# Nanobody variants against hydantoin racemase

The target is hydantoin racemase from Erysiphaceae, possibly a single domain of it: MSVKRILVINASSSPKLTKILDGLIKDRISRFPSETTIESYTAPSGPPSIDNDHDALVSARAIMADLQFRLEDYDAYLVACYCVHPMVSMLKARVSQRIHVIGIFEASILTALSLIPTDSDSKFGIITSDKYWVDSLTKGVNKLCSIDNSTTKRLKGVEATGLAADEIYSLQSDEIKIRVKNAAVKLIQDRDVRVICLGCSTMARFSGAVEEALREELGDKAGSVYVLESFQAGIGLIENLLRAFPT

The starting nanobody, numbered sequentially along its chain, is: EVQLVESGGRLVRTGGSLRLSCAASGFTSSVDEYGWFRQAPGKEREVVAAINTADGETWHADSVKGRFTISRDNAKNTVYLQMNSLKPEDTAVYYCAAVSEDEVERLNTSYWGQGTQVTVSS

All structures and outcomes here are computed predictions, and none has been tested at the bench.

1. Changing the binder's Trp59 to Gln, in CDR2, is predicted to diminish binding sharply. The tryptophan lies against the target's Ser45, Arg61, Ala62 and Ala65, whereas the glutamine variant cannot be placed reliably on the target. The broad indole ring probably covers this patch of loop and helix in a way a slim polar side chain cannot. The starting design remains the baseline, the best design so far.

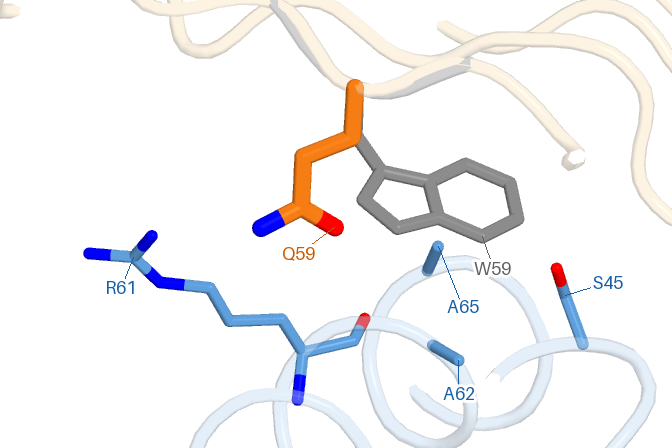
Trp59 to Gln is laid onto the baseline pose, with the old side chain gray, the new one orange, and target Ser45, Arg61, Ala62 and Ala65 blue. These views use one predicted model apiece and draw its polar contacts as dashes; a bond that most other predictions lack is treated as absent in the text.

2. With Asn108 to Ser in CDR3, the nanobody is expected to be a much weaker binder. The asparagine hydrogen-bonds to the backbone of target Arg94, and with serine no dependable complex emerges. A shorter side chain may fail to reach that backbone, a link that this particular baseline seems to need.

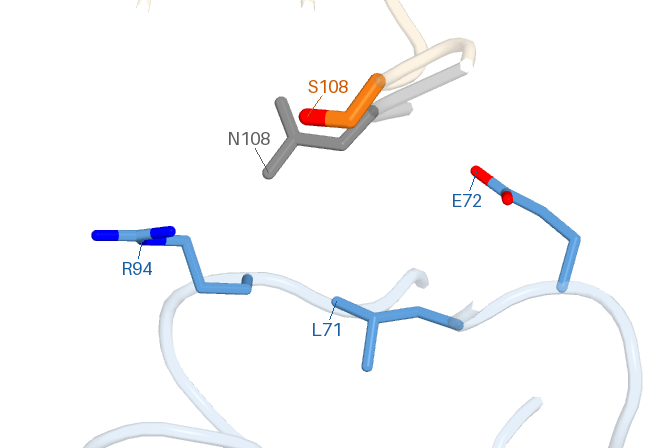
Asn108 to Ser is shown beside target Leu71, Glu72 and Arg94.

3. Val99 to Trp, also in CDR3, underperforms badly in silico. Valine rests against target Phe69, while the variant's placement is uncertain. Both side chains are hydrophobic, so the likely problem is too much bulk beside the target's ring.

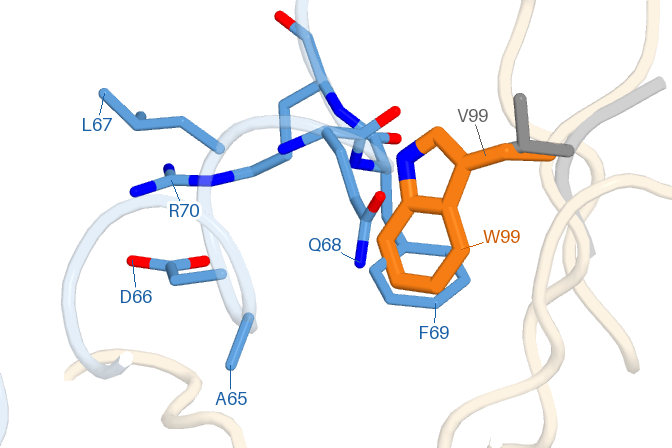
Val99 to Trp is overlaid on the baseline pose near target Ala65, Asp66, Gln68 and Phe69.

4. Thr109 to Leu in CDR3 is predicted to boost binding. Neither residue keeps a steady contact with the target, so the contacts do not explain the gain, though an effect on the loop's shape is possible. This variant becomes the baseline.

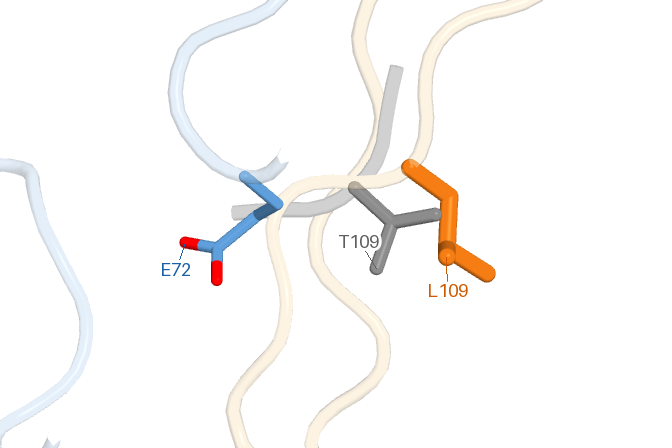
Thr109 to Leu is shown with target Glu72.

5. Combining Glu33 to Ala in CDR1 with Leu107 to Arg in CDR3 gives a design predicted to bind much more tightly. Glu33 touches target Gln68 and Phe69, and alanine keeps only the Phe69 contact. Leu107 merely grazes target Glu72 and Ser96, whereas arginine forms a salt bridge with Glu72, despite sitting near the target's similarly charged Arg98. Elsewhere, binder Ala50 gains contact with target Ala65, and binder Ser110 stops packing against Phe69. Removing a charge beside the aromatic ring and adding a charge pair could each help, but this step cannot separate them. Both substitutions enter the baseline.

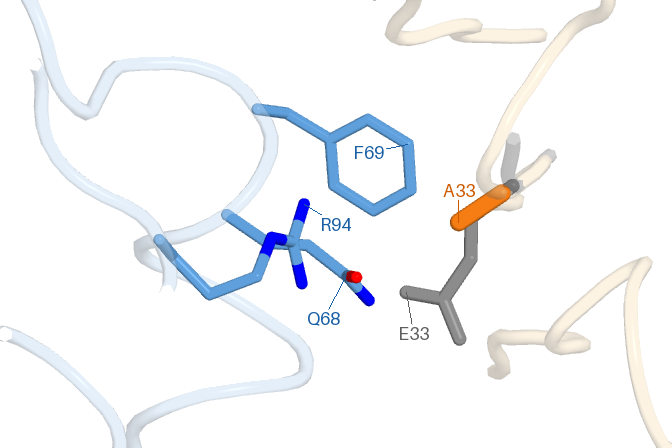
Glu33 to Ala is shown with target Gln68, Phe69 and Arg94.

6. Trp59 to Arg in CDR2 is predicted to diminish binding greatly. Arginine still reaches target Arg61 and Ala65, but gives up Ser45 and Ala62 and puts a positive charge next to Arg61. Binder Asp62 loses its backbone-mediated hydrogen bonds with target Ser45 and Gly46, and binder Ala50 leaves Ala65, although Ser110 regains its packing against target Phe69. Together with the glutamine variant, this suggests that the patch needs a wide aromatic face, with charge repulsion perhaps an added cost here.

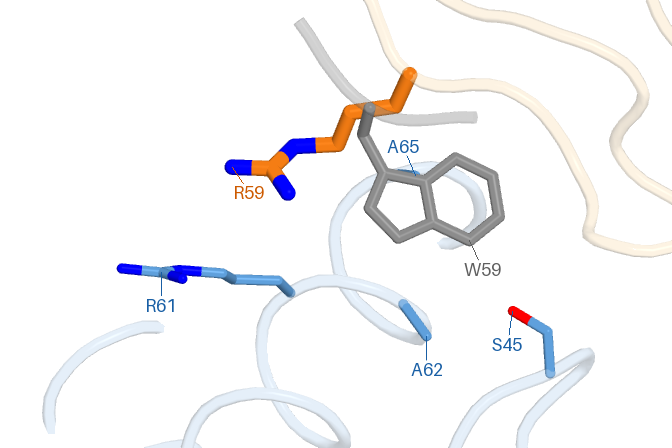
Trp59 to Arg is shown among target Ser45, Arg61, Ala62 and Ala65.

7. The variant with Gly35 to Asn in CDR1 and Arg106 to Gln in CDR3 is predicted to bind far more weakly. In the baseline, Gly35 only brushes target Phe69 and Arg106 only brushes target Ser96. The variant has no trustworthy binding pose. A side chain at position 35 may crowd Phe69, but either substitution could be responsible.

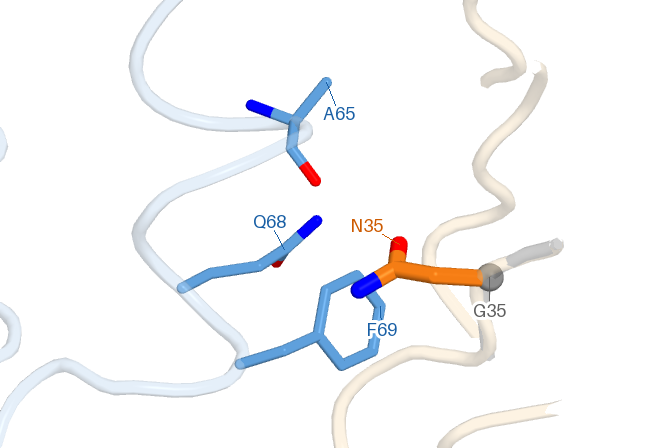
Gly35 to Asn is laid onto the baseline pose beside target Ala65, Gln68 and Phe69.

8. Ala33 to Ile in CDR1 underperforms in silico by a wide margin. Isoleucine keeps the contact with target Phe69 and adds Gln68, yet binder Ala50 parts from target Ala65 and binder Asn108 loses its backbone hydrogen bond to target Glu72. The branched side chain may push the surfaces out of register, so that more contact locally means a poorer fit overall.

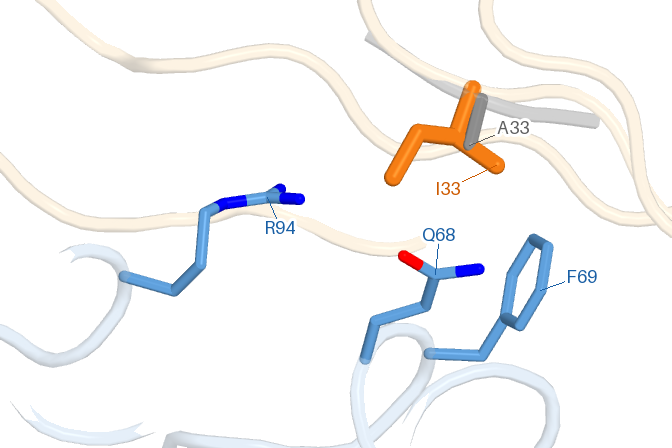
Ala33 to Ile is shown with target Gln68, Phe69 and Arg94.

9. Asn108 to Ser, made this time on the current baseline, leaves predicted binding about the same. Asparagine lies against target Leu71 and Glu72 and hydrogen-bonds to Glu72 and the Arg94 backbone, while serine scarcely reaches any of them. The contrast with step 2 suggests that the substitutions adopted since then make these bonds dispensable. The baseline keeps Asn108.

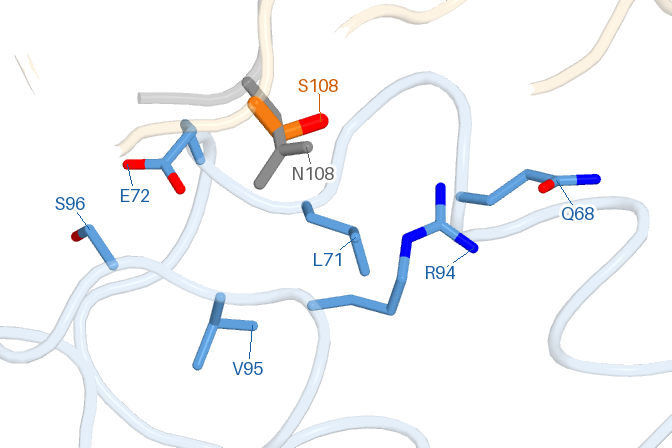
Asn108 to Ser is shown near target Leu71, Glu72, Arg94 and Ser96.

10. Ala98 to Tyr in CDR3 is expected to make a far weaker binder. Alanine has only glancing contact with target Phe69, and the tyrosine variant finds no reliable position on the target. The large ring may crowd the site or distort the base of CDR3, where its neighbors Ala97 and Val99 both meet Phe69.

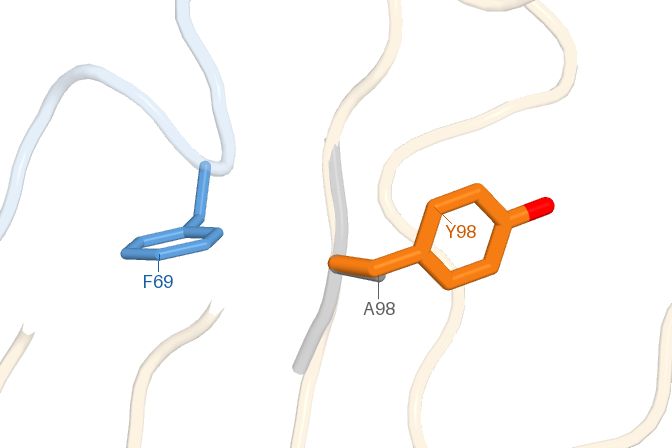
Ala98 to Tyr is overlaid on the baseline pose with target Phe69.

11. Glu57 to Arg in CDR2, together with Ala97 to Val in CDR3, is predicted to diminish binding. The salt bridge from Glu57 to target Arg61 gives way to a pair of neighboring positive charges, while valine touches target Phe69 as alanine does. Binder Asp62 and Ser110 gain packing against target Ser45 and Phe69, respectively, and binder Asn108 loses its backbone hydrogen bond to target Glu72. The charge reversal is a plausible cause, though it is not tested alone.

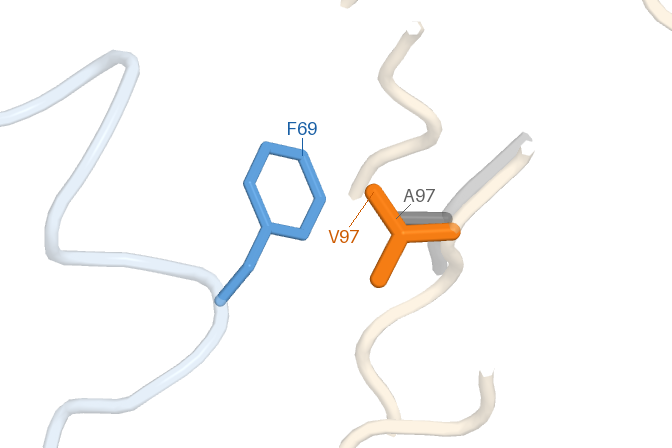
Ala97 to Val is shown next to target Phe69.

12. With Tyr34 to Val in CDR1 and Ala97 to Leu in CDR3, the nanobody is predicted to bind much more weakly. Ala97 sits against target Phe69 and Tyr34 just skims it, but the variant's contacts are too uncertain to read. Leucine may overfill the space around Phe69, or losing the tyrosine may unsettle CDR1.

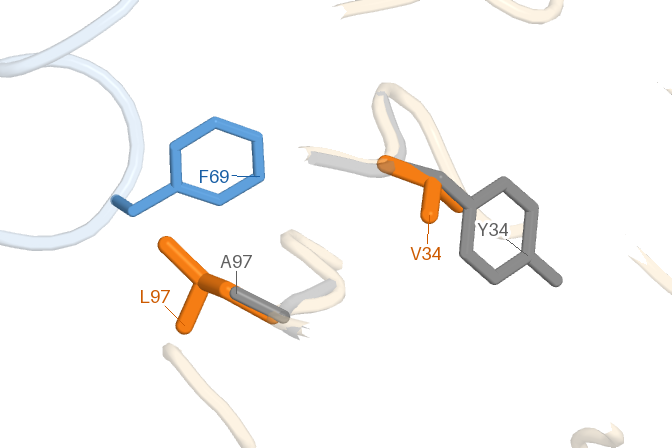
Ala97 to Leu and Tyr34 to Val are laid onto the baseline pose near target Phe69.

13. Asn108 to Thr performs on a par with the baseline in silico. Like serine, threonine trades the asparagine's hydrogen bonds for faint contact with target Leu71, Glu72 and Arg94. The salt bridge from binder Arg107 to Glu72 also disappears, which suggests that this polar network is not essential in the current design. The baseline is unchanged.

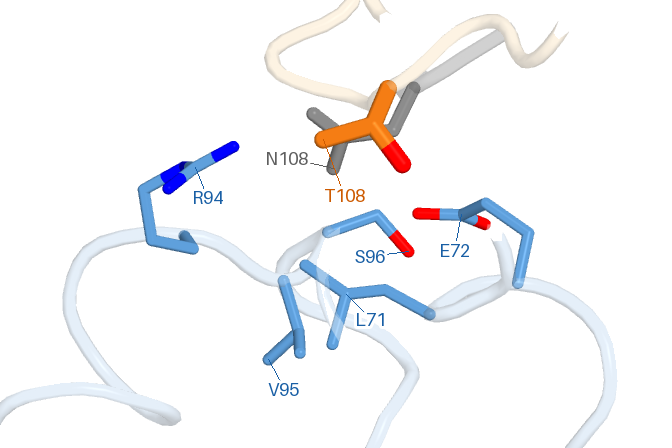
Asn108 to Thr is shown with target Leu71, Glu72, Arg94, Val95 and Ser96.

14. Gly35 to Trp in CDR1 is predicted to diminish binding severely. Glycine makes minimal contact with target Phe69, and with tryptophan no credible complex is modelled. This single substitution, consistent with step 7, suggests that glycine is valuable for the room it leaves.

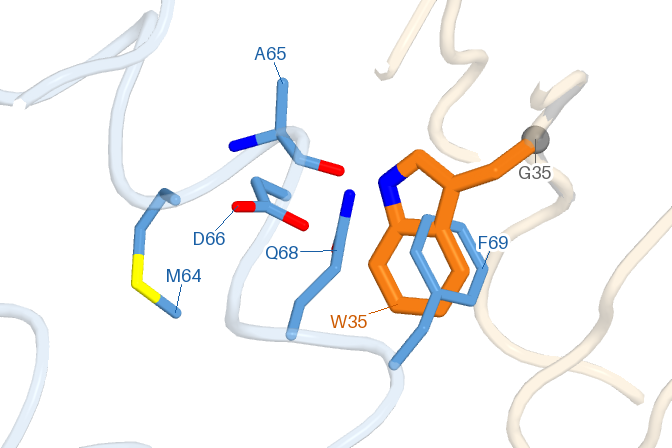
Gly35 to Trp is overlaid on the baseline pose among target Met64, Ala65, Asp66, Gln68 and Phe69.

15. Tyr34 to Phe in CDR1, paired with Arg107 to Lys in CDR3, makes little difference to predicted binding. Phenylalanine skims target Phe69 just as tyrosine does. Lysine rests against target Glu72 without the salt bridge, but also without the close approach to target Arg98, and those effects may offset each other. Neither substitution is carried forward.

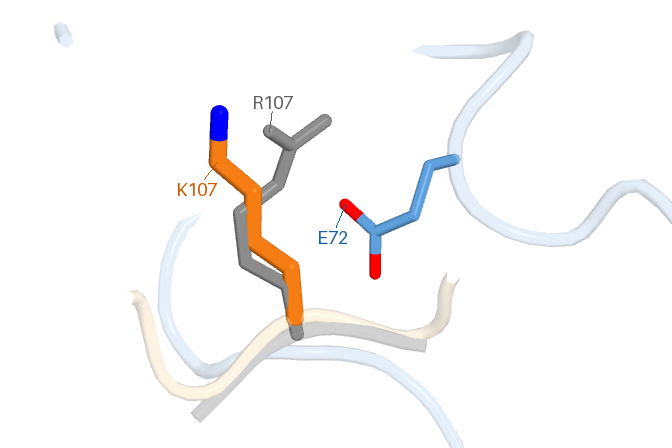
Arg107 to Lys is shown beside target Glu72.

The best design overall is the baseline from step 5, which carries Glu33 to Ala, Leu107 to Arg and Thr109 to Leu and is predicted to bind much more tightly than the start. Its sequence is: EVQLVESGGRLVRTGGSLRLSCAASGFTSSVDAYGWFRQAPGKEREVVAAINTADGETWHADSVKGRFTISRDNAKNTVYLQMNSLKPEDTAVYYCAAVSEDEVERRNLSYWGQGTQVTVSS

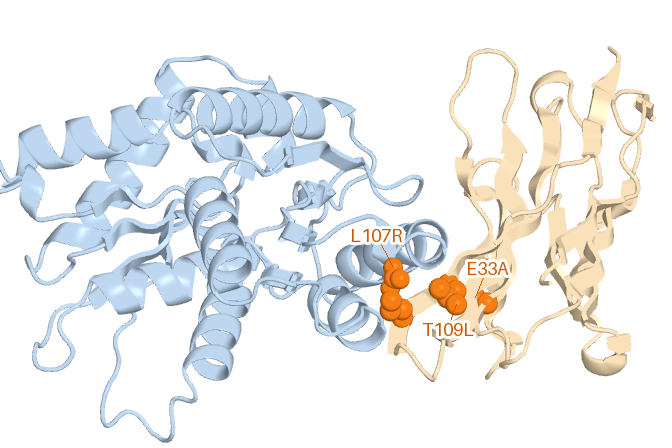
The whole final complex is shown with the target pale blue, the binder pale orange, and side chains that differ from the start as orange spheres.

The predictions favor a binder that surrounds target Phe69 with nonpolar surface while leaving room for its ring. Binder Ala33, Phe37, Ala50, Ala97, Val99 and Trp112 supply that surface, and Ser110 hydrogen-bonds to the Phe69 backbone. Alanine at 33 and 98, glycine at 35 and valine at 99 each fare far better than the bulkier replacement tried alone. Enlarging Ala97 also looks risky, though it is only tried alongside other substitutions.

At the neighboring patch, the predictions favor a broad aromatic side chain, binder Trp59, over target Ser45, Arg61, Ala62 and Ala65, and probably an acid at binder position 57 to pair with Arg61. Positive charge is best avoided there. Framework Val47 and Asp62, neither of them varied, add packing and hydrogen bonds along the target loop from Pro44 to Gly46.

Near target Glu72 the predictions are more permissive. With the rest of the best design in place, arginine or lysine suits binder position 107, and asparagine, serine or threonine suits 108, although serine is costly in the starting design. Leucine is favored at 109 for reasons the contacts do not reveal.